# Redesigning a helical minibinder against a *Pseudomonas* OsmC family protein

The target is an OsmC family protein from *Pseudomonas*; the sequence shown may be one domain of it.

Target sequence: MSESVVQAVLGDIPYQVTLTNEVHRWLSDVSHGLGGVNSGPDPHQLLLSALGACTAITVSMFAKRKAIPLAGIHVELSIVEDQQIASTRTEIVRTITLYGELEHTQRLRLLQVANACPIHSLLNGAVDIHSQLATQEHA

Starting binder, the first reference: DEEEELIKFFKKWAEKAKEALEEVKNAKNRKKYRKEFEEFSNRKVKLSELFHYLLEYSDDDELFDKALDVFSLFEKYYKEFKKALSQ

In silico complex, binder last:
């Protein structure tokens, strides 16, 4: 299994973060009200987009392998904040629209597939984050 | 077959999850099962990774279906376990 490495670099433009892997570049930022220039999605939107992409890709792969006549898929995601002060839960709502002439059992099977996508399971599981400072400090 | 062996291993995890769920439902202090729930959650992640790996790389269309069936059963017990802990 190859490791997936993403670089996040903040340069001279406040809050505008350039994200890269070996071959892709994309941006994150914040709204003008927070001092940014809104040149890309904010970090919460990036998190939701990862779940949405994982859902769509995994469902599409399964449908292709099983010859399920999926014509398209749309995934809408949002974070719903609990208004209770003592709440320790963050809720993500994912609404999946499946296009095509699909039987009810096929629709239910594809929902099972969505629930089995790796990002879904990661977000629903226990995650440990280990932080360290790099030893490289010279310019 | 290593892939078939992994699926059998995950079926054993699903059975253990069912047993753990019954213990939590009958427990007076359910909070002491939070660490076991964390372990259960990690196993669910690994099973979803196996399913996705099989979907991408296996030539055997039945293997990822079997993995999905096991995952769905695990997901059912996971949701019930999570609900029991939040009571």
């Amino acid at each position: 299994m190859s490791e997936s490495v993403v670089q996040a670099v903040l340069g001279d433009i406040p809050y505008q973060v350039t994200l890269t892997n070996e071959v892709h570049r994309w941006l994150s930022d914040v709204s003008h009200g927070l001092g940014g220039v809104n040149s890309g999605p904010d970090p919460h939107q990036l998190l939701l987009s990862a779940l949405g992409a994982c859902t769509a890709i995994t469902v599409s792969m399964f449908a292709k392998r099983k010859a399920i006549p999926l014509a398209g898929i749309h995934v809408e995601l949002s974070i719903v904040e609990d208004q209770q002060i003592a709440s320790t839960r963050t809720e993500i709502v994912r609404t999946i629209t499946l296009y095509g002439e699909l039987e009810h059992t096929q629709r239910l099977r594809l929902l099972q597939v969505a629930n089995a996508c790796p990002i879904h399971s990661l977000l629903n599981g226990a995650v440990d984050i280990h932080s360290q400072l790099a030893t490289q400090e010279h310019a | 077959d290593e892939e078939e062996e992994l699926i059998k291993f995950f079926k054993k995890w699903a059975e253990k999850a069912k047993e753990a769920l019954e213990e939590v439902k009958n427990a007076k202090n359910r909070k002491k099962y939070r660490k076991e729930f964390e372990e259960f959650s990690n196993r669910k992640v690994k099973l979803s990774e196996l399913f996705h790996y099989l979907l991408e790389y296996s030539d055997d269309d039945e293997l990822f279906d079997k993995a999905l069936d096991v995952f769905s059963l695990f997901e059912k017990y996971y949701k019930e376990f999570k609900k029991a802990l939040s009571q």

All structures and binding effects described here were computed, not measured, and remain predictions however plausible they look.

## Lys44 to histidine, His52 to isoleucine, Phe64 to leucine

The first variant put histidine in place of Lys44, isoleucine in place of His52 and leucine in place of Phe64. On the binder's second helix, Lys44 only grazed the target's His120, Ser121 and Asn124, while His52 lay against its Pro118. Phe64, on the third helix, covered target Phe62, Arg65 and Lys66.

The sequence containing all three mutations was predicted to bind the target more tightly, and it became the reference. His44 now hydrogen-bonded to Ser121, Ile52 touched both Thr58 and Pro118, and Leu64 kept Phe62 and Arg65. A greasy side chain probably suits the Thr58 and Pro118 surface better than histidine did, though the three effects cannot be separated.

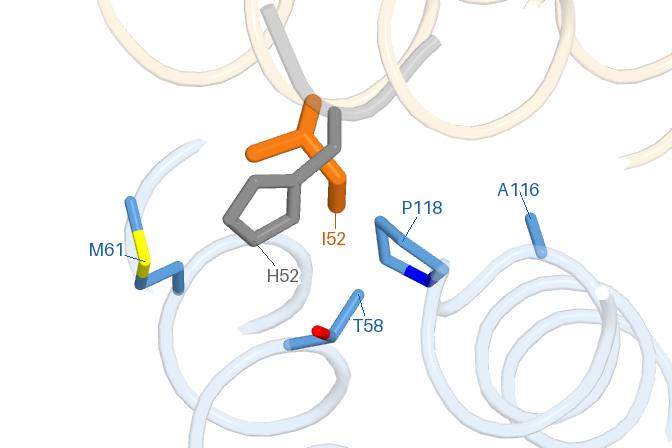
Isoleucine in place of His52 near target Thr58, Met61, Ala116 and Pro118, with the old side chain gray, the new one orange and the target's residues blue. These views use one predicted model apiece and draw its polar contacts as dashes; some don't hold up in repeat predictions, and the text doesn't count them.

## Ser48 to phenylalanine, Phe51 to isoleucine, Ser58 to glutamine

Next came phenylalanine in place of Ser48, isoleucine in place of Phe51 and glutamine in place of Ser58. Ser48 touched the target's Pro118 and hydrogen-bonded to Ser121; Phe51 lay on Phe62 and Ala116; Ser58, in the loop after the second helix, used its backbone to hydrogen-bond to Arg65.

Predicted effect of the three changes on the binder's hold on the target: far looser. The reference stayed. The model could not place this binder reliably, so there are no new contacts to interpret. Swapping a small polar residue for a bulky one at 48 may have contributed.

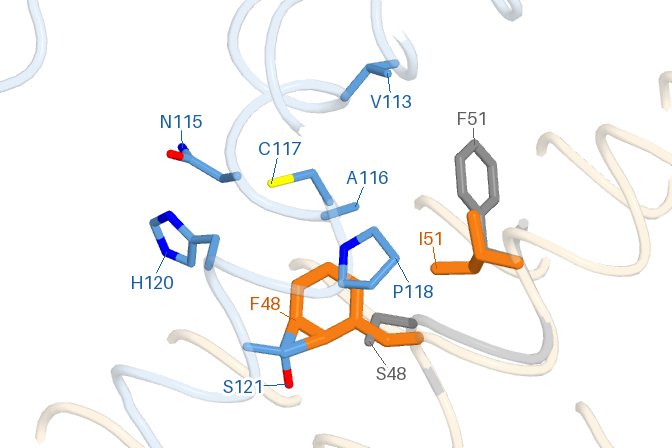
Phenylalanine in place of Ser48 and isoleucine in place of Phe51, near target Val113, Asn115, Ala116, Cys117, Pro118, His120 and Ser121.

## Ala14 to valine, Asp60 to serine, Phe71 to histidine

This variant carried valine in place of Ala14, serine in place of Asp60 and histidine in place of Phe71. Ala14, on the first helix, had no steady contact with the target. Asp60, in the loop, just reached Arg65, and Phe71 on the third helix rested on target Asn115 and Ala116.

The predicted affinity conferred by these mutations exceeded that of the reference, so all three were carried forward. Ser60 gained a backbone hydrogen bond to Arg65. His71 kept both of Phe71's neighbors and added a hydrogen bond to the backbone of Asn115, a polar contact that phenylalanine's side chain cannot make and a likely part of the gain.

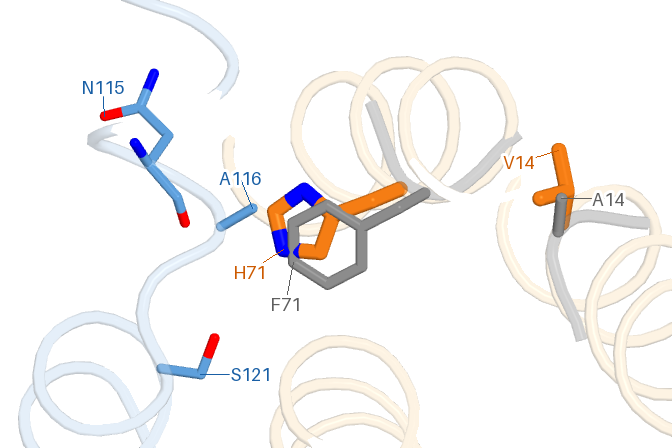
Histidine in place of Phe71 and valine in place of Ala14, with target Asn115, Ala116 and Ser121.

## Glu38 to leucine, Ile52 to valine, Leu68 to phenylalanine

Here leucine replaced Glu38, valine replaced Ile52 and phenylalanine replaced Leu68. Glu38 had marginal contact with the target's Ala126, and Ile52 covered Thr58 and Pro118. Leu68, midway along the third helix, nestled among Phe62, Arg109, Gln112 and Val113.

Introducing these mutations into the binder was predicted to lower its affinity for the target by a large margin, and the reference stayed. Val52 lost Thr58, Phe68 lost Phe62 and Arg109, and the salt bridge from the binder's Asp69 to Arg109 disappeared. The larger ring at 68 perhaps fitted less well than leucine.

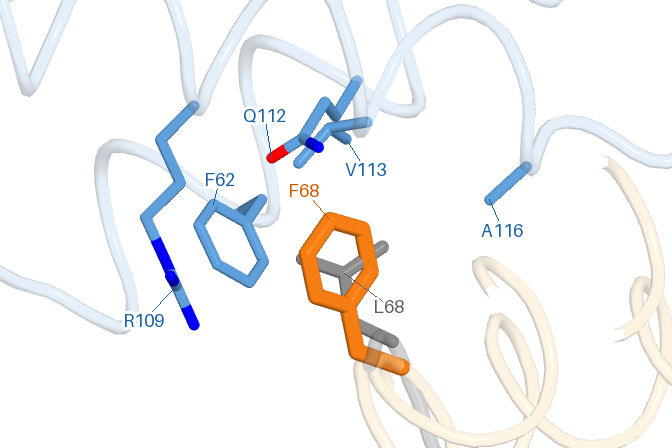
Phenylalanine in place of Leu68, near target Phe62, Arg109, Gln112, Val113 and Ala116.

## Asp65 to asparagine, Leu68 to phenylalanine, His71 to glutamine

Asparagine took the place of Asp65, phenylalanine that of Leu68 and glutamine that of His71. Asp65 formed salt bridges with target Lys66 and Arg109. Leu68 and His71 had the contacts already described.

The model suggested that this combination left affinity for the target much lower than before; the reference was kept. Asn65 held only a hydrogen bond to Lys66, Phe68 again lost Phe62, and Gln71 kept its hydrogen bond to the Asn115 backbone. The Asp69 salt bridge was lost too. Removing a negative charge beside two positive residues likely hurt.

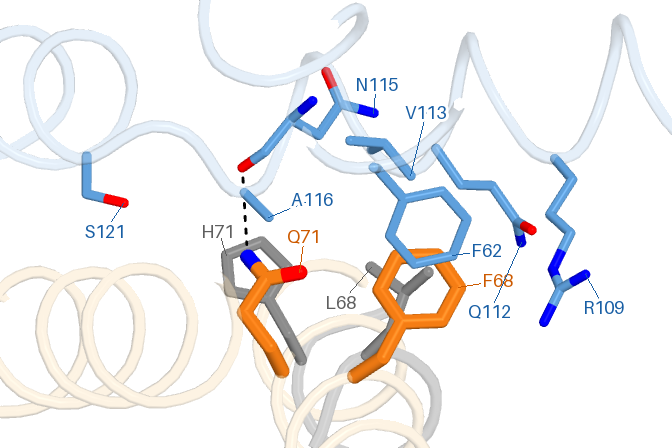
Phenylalanine in place of Leu68 and glutamine in place of His71, near target Phe62, Arg109, Gln112, Val113, Asn115, Ala116 and Ser121.

## Glu39 to aspartate, Asp59 to glutamate, Lys83 to glutamate

This variant had aspartate in place of Glu39, glutamate in place of Asp59 and glutamate in place of Lys83. Neither Glu39 nor Lys83 held steady contact with the target, and Asp59 only brushed Arg65.

The sequence containing these mutations was predicted to bind with essentially unchanged tightness, and the reference was retained. Asp39 and Glu59 behaved like their predecessors. Glu83 formed a salt bridge with target Arg89, but with no visible net benefit.

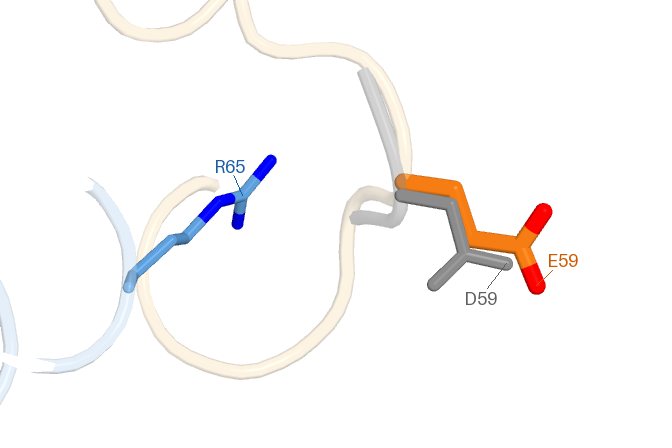
Glutamate in place of Asp59, near target Arg65.

## His44 to asparagine, Leu64 to methionine, Lys82 to proline

Asparagine replaced His44, methionine replaced Leu64 and proline replaced Lys82. His44 touched and hydrogen-bonded to Ser121, Leu64 covered Phe62 and Arg65, and Lys82, near the end of the third helix, hydrogen-bonded to both the side chain and the backbone of target Asn124.

Predicted effect on the binder's hold on the target: looser. The reference stayed. Asn44 kept its hydrogen bond and Met64 even added Lys66, but Pro82 merely rested on Arg89. Proline's side chain cannot hydrogen-bond, so losing the Asn124 contacts is a plausible cause.

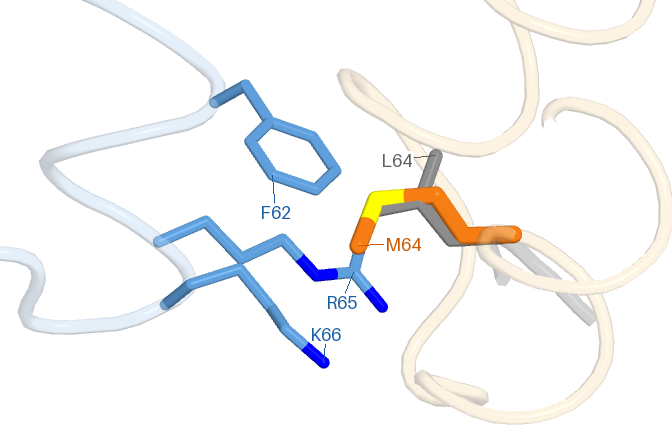
Methionine in place of Leu64, near target Phe62, Arg65 and Lys66.

## Ser48 to threonine, Ser60 to glycine, Leu68 to phenylalanine

Threonine went in for Ser48, glycine for Ser60 and phenylalanine for Leu68. Ser48 now hydrogen-bonded to Ser121 and the backbone of Ala116 while touching Pro118; Ser60 offered its backbone to Arg65; Leu68 held its four target neighbors.

The predicted affinity conferred by these mutations trailed that of the reference by a wide margin, so none was kept. Thr48 lost the bond to the Ala116 backbone, Gly60 kept its own, and Phe68 once more lost Phe62. Poorer packing at 68 may again have mattered, but the variant does not isolate it.

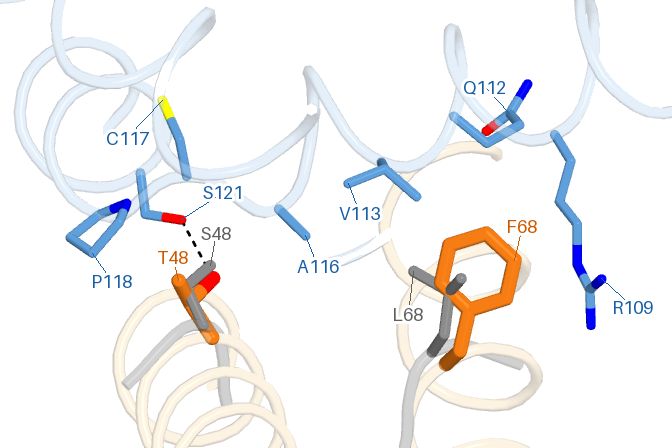
Phenylalanine in place of Leu68 and threonine in place of Ser48, near target Arg109, Gln112, Val113, Ala116, Cys117, Pro118 and Ser121.

## Glu3 to aspartate, Ser72 to threonine, Tyr78 to phenylalanine

Aspartate replaced Glu3, threonine replaced Ser72 and phenylalanine replaced Tyr78. Glu3 had no steady target contact. Ser72 touched and hydrogen-bonded to Gln112, and Tyr78 lay on Asn124 with a hydrogen bond to its backbone.

Introducing these mutations was predicted to raise the binder's affinity for the target, and the variant became the reference. Thr72 kept only the packing on Gln112, and Phe78 moved to Gly125. Nearby, His71 exchanged its hydrogen bond to the Asn115 backbone for one to Ser121. With two direct hydrogen bonds gone, the contacts do not clearly explain the gain.

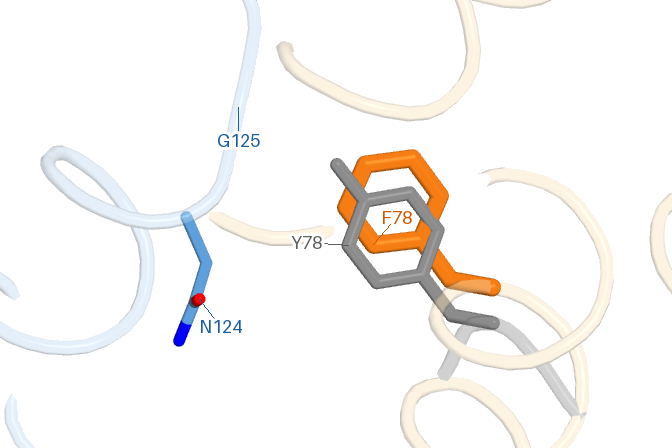
Phenylalanine in place of Tyr78, near target Asn124 and Gly125.

## Glu38 to lysine, Lys76 to glycine, Lys83 to glutamate

Lysine replaced Glu38, glycine replaced Lys76 and glutamate replaced Lys83. Glu38 grazed Ala126; the two lysines had no steady target contact.

The model suggested that these mutations left affinity for the target about where it was, and the reference stayed. Lys38 formed a salt bridge with target Asp128, while Glu83 scarcely met Arg89. The added charge pair brought no evident advantage.

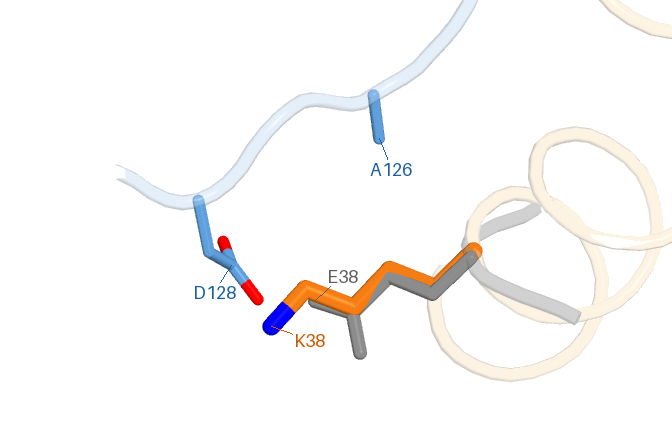
Lysine in place of Glu38, near target Ala126 and Asp128.

## Phe51 to tryptophan, Lys66 to glutamate, Lys79 to aspartate

Tryptophan replaced Phe51, glutamate replaced Lys66 and aspartate replaced Lys79. Phe51 filled the space beside target Phe62, Val113 and Ala116. Lys66 of the binder had no steady contact, and Lys79 lightly touched Asn124.

The sequence containing these mutations was predicted to bind the target far more loosely, leaving the reference in place. Trp51 kept all its neighbors and added Thr58, and Asp79 gained a hydrogen bond to Asn124. The contact list therefore does not account for the drop; tryptophan's extra bulk is one possible reason.

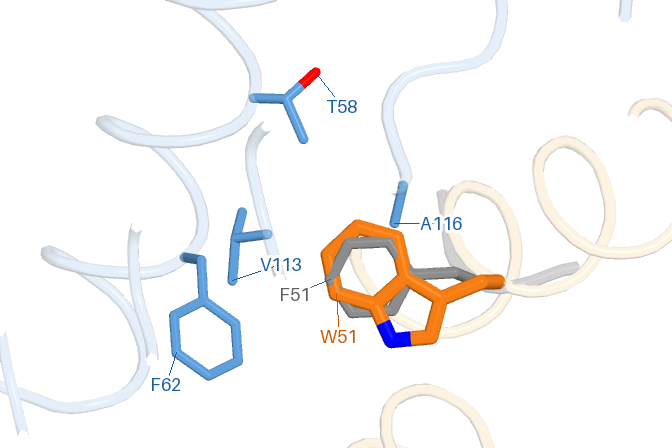
Tryptophan in place of Phe51, near target Thr58, Phe62, Val113 and Ala116.

## Ser41 to proline, Phe51 to leucine, Asp59 to tyrosine

Proline replaced Ser41, leucine replaced Phe51 and tyrosine replaced Asp59. Ser41 touched Gly125 and Ala126 and hydrogen-bonded to the latter's backbone. Phe51 held its three neighbors, and Asp59 brushed Arg65.

Predicted effect on the binder's hold on the target: much looser. The reference stayed. Pro41 lost the hydrogen bond, Leu51 kept only slight contact with Ala116, and Tyr59 did no more than Asp59 had. The smaller, non-aromatic side chain at 51 probably left that surface poorly covered.

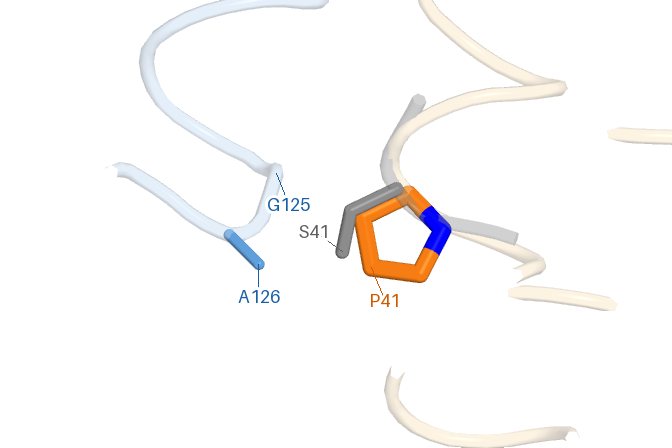
Proline in place of Ser41, near target Gly125 and Ala126.

## Asp59 to leucine, Asp65 to threonine, Ser86 to tryptophan

Leucine replaced Asp59, threonine replaced Asp65 and tryptophan replaced Ser86. Asp59 brushed Arg65. Asp65 bridged Lys66 and Arg109, with a further backbone hydrogen bond to Arg109, and Ser86 hydrogen-bonded to Arg89.

The predicted affinity conferred by these mutations trailed that of the reference, which was kept. Thr65 retained only faint contact with its two positive neighbors, and Trp86 swapped the Arg89 bond for a light touch on Thr88. The missing negative charge at 65 is a likely contributor.

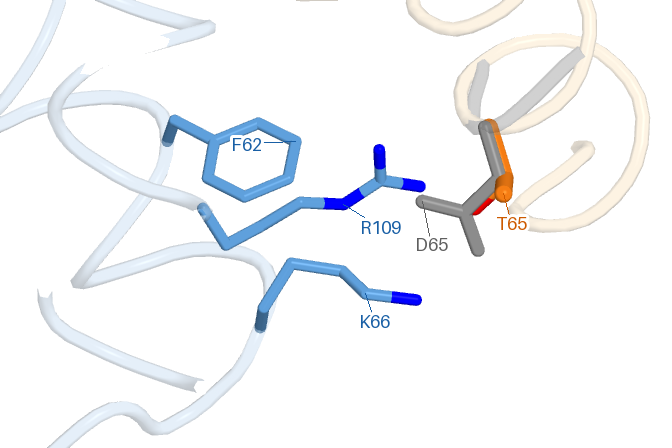
Threonine in place of Asp65, near target Phe62, Lys66 and Arg109.

## Glu56 to valine, Asp69 to glutamate, His71 to methionine

Valine replaced Glu56, glutamate replaced Asp69 and methionine replaced His71. Glu56 rested on Met61, Asp69 formed a salt bridge with Arg109, and His71 touched Ala116 while hydrogen-bonding to Ser121.

Introducing these mutations was predicted to lower the binder's affinity for the target greatly, and the reference remained. Val56 barely reached Met61, Glu69 had no steady contact, and Met71 kept Ala116 but not the hydrogen bond. Glutamate has the same charge as aspartate, so its greater length may have spoiled the salt bridge.

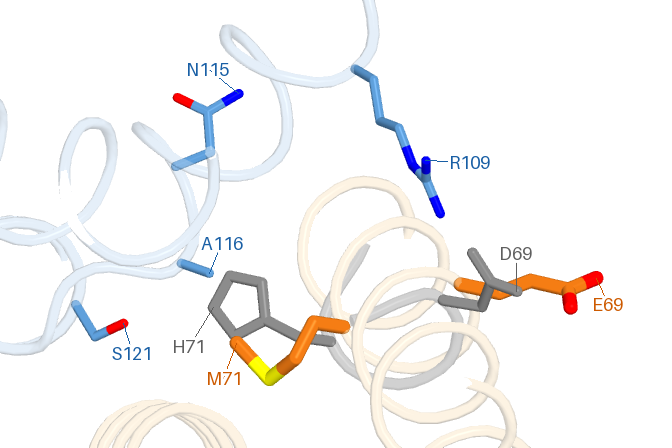
Methionine in place of His71 and glutamate in place of Asp69, near target Arg109, Asn115, Ala116 and Ser121.

## Leu55 to threonine, Ser58 to glycine, Leu68 to asparagine

Threonine replaced Leu55, glycine replaced Ser58 and asparagine replaced Leu68. Leu55 covered Met61, Phe62 and Arg65, and both it and Ser58 made backbone hydrogen bonds to Arg65. Leu68 retained its four neighbors.

The model suggested that these mutations left affinity for the target far lower than before, so the reference stood. Both backbone bonds survived, but Thr55 lost its packing on Arg65 and Asn68 touched only Arg109. A polar side chain at 68 probably suits the greasy Phe62 and Val113 poorly.

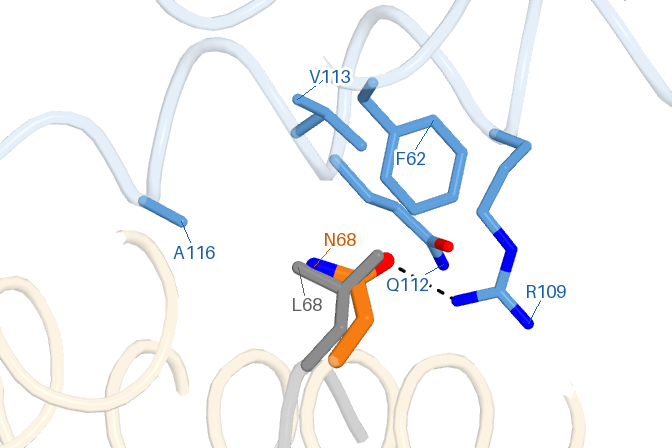
Asparagine in place of Leu68, near target Phe62, Arg109, Gln112, Val113 and Ala116.

## Leu64 to phenylalanine, Asp69 to glutamate, Glu75 to aspartate

Phenylalanine replaced Leu64, restoring the original residue; glutamate replaced Asp69 and aspartate replaced Glu75. Leu64 covered Phe62 and Arg65, Asp69 bridged Arg109, and Glu75 touched and hydrogen-bonded to His120.

The sequence containing these mutations was predicted to bind the target far more loosely, and the reference was kept. Phe64 added Lys66 to its contacts and Asp75 kept its hydrogen bond, but Glu69 again had no steady partner. Losing that salt bridge is the plainest candidate cause.

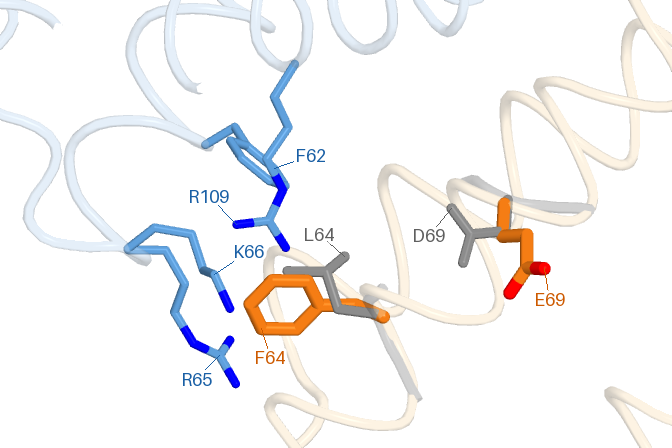
Phenylalanine in place of Leu64 and glutamate in place of Asp69, near target Phe62, Arg65, Lys66 and Arg109.

## Ser41 to glycine, Phe51 to tyrosine, Glu75 to tyrosine

Glycine replaced Ser41, while tyrosine replaced both Phe51 and Glu75. Ser41 held Gly125 and Ala126, Phe51 covered Phe62, Val113 and Ala116, and Glu75 engaged His120.

Predicted effect on the binder's hold on the target: much looser. The reference stayed. Gly41 lost the hydrogen bond to Ala126, and Tyr51 kept only Ala116. Tyr75 held His120 and added Asn115, without rescuing the variant. The added polar hydroxyl at 51 may be unwelcome beside greasy residues.

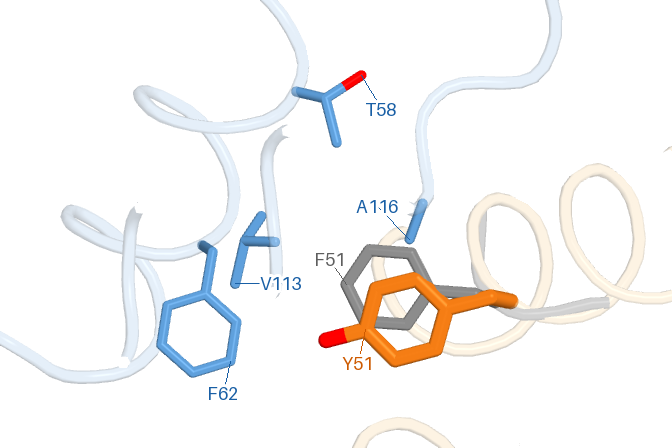
Tyrosine in place of Phe51, near target Thr58, Phe62, Val113 and Ala116.

## Phe37 to methionine, Asp61 to proline, Lys79 to arginine

Methionine replaced Phe37, proline replaced Asp61 and arginine replaced Lys79. Phe37 lay on Gly125 and Ala126, Asp61 at the start of the third helix formed a salt bridge with Arg65, and Lys79 grazed Asn124.

The predicted affinity conferred by these mutations trailed that of the reference by a wide margin, so it stayed. Met37 and Arg79 had no steady contact, and Pro61 only skimmed Arg65 and Lys66. Proline carries no charge to pair with arginine, a probable part of the loss.

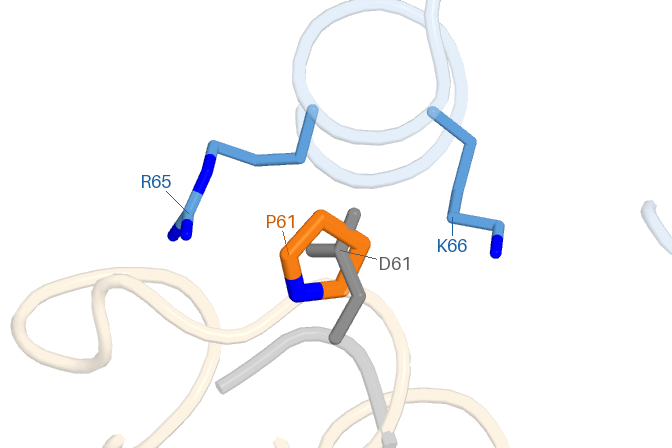
Proline in place of Asp61, near target Arg65 and Lys66.

## Glu56 to tryptophan, Asp61 to glutamine, Phe78 to threonine

Tryptophan replaced Glu56, glutamine replaced Asp61 and threonine replaced Phe78. Glu56 rested on Met61, Asp61 bridged Arg65, and Phe78 lay on Gly125.

Introducing these mutations was predicted to lower the binder's affinity for the target sharply, and the reference was unchanged. Trp56 still met Met61. Gln61 hydrogen-bonded to the Arg65 backbone and touched Lys66, but, being uncharged, could not replace the salt bridge. Thr78 lost its steady contact. Either loss may have contributed.

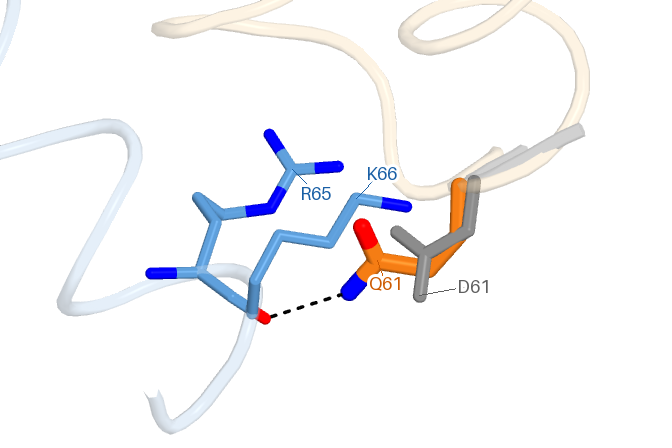
Glutamine in place of Asp61, near target Arg65 and Lys66.

## The final design

The best design overall was the variant with Asp3, Thr72 and Phe78, built on the two earlier sets of accepted mutations. It was predicted to bind far more tightly than the starting binder, with a confidently modelled interface.

Final sequence: DEDEELIKFFKKWVEKAKEALEEVKNAKNRKKYRKEFEEFSNRHVKLSELFIYLLEYSDSDELLDKALDVHTLFEKYFKEFKKALSQ

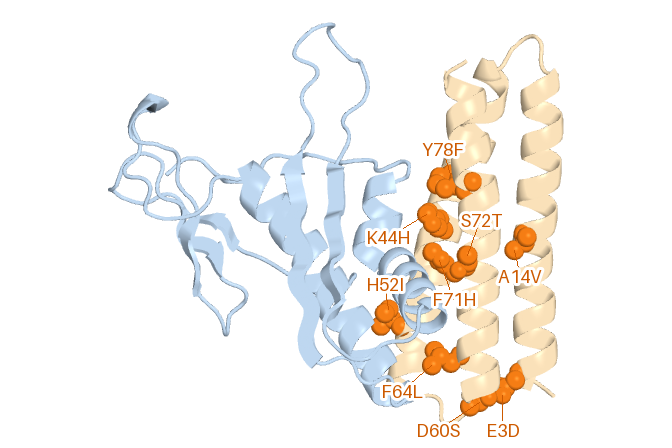
The whole final complex, with the target pale blue, the binder pale orange and the side chains that differ from the start shown as orange spheres.

## What this target wants from a binder

The predictions favor a greasy center flanked by negative charge. At the center, phenylalanine at binder position 51 and leucine at 68 cover target Phe62, Val113 and their neighbors. Isoleucine, leucine, tryptophan and tyrosine at 51 all came in much weaker variants, as did phenylalanine (three times) and asparagine at 68. Every one had companion mutations, so the pattern is suggestive, not proven. Leucine at 55 and 64 and isoleucine at 52 extend this surface.

Around it, the target's Arg65, Lys66 and Arg109 favor aspartate at 61, 65 and 69. Uncharged replacements at 61 and 65 appeared only in weaker variants, and so did the longer glutamate at 69, both times without its salt bridge.

Toward the target's Ala116 to Ala126 stretch, small or polar side chains look best: serine at 41 and 48, and histidine at 44 and 71. Phenylalanine fits at 37 and 78, and lysine at 82 can hold Asn124. The predictions advise against proline at 41, 61 or 82, and against bulk at 48. New charges at 38 and 83 changed little, so effort is better spent on protecting the center and its ring of aspartates.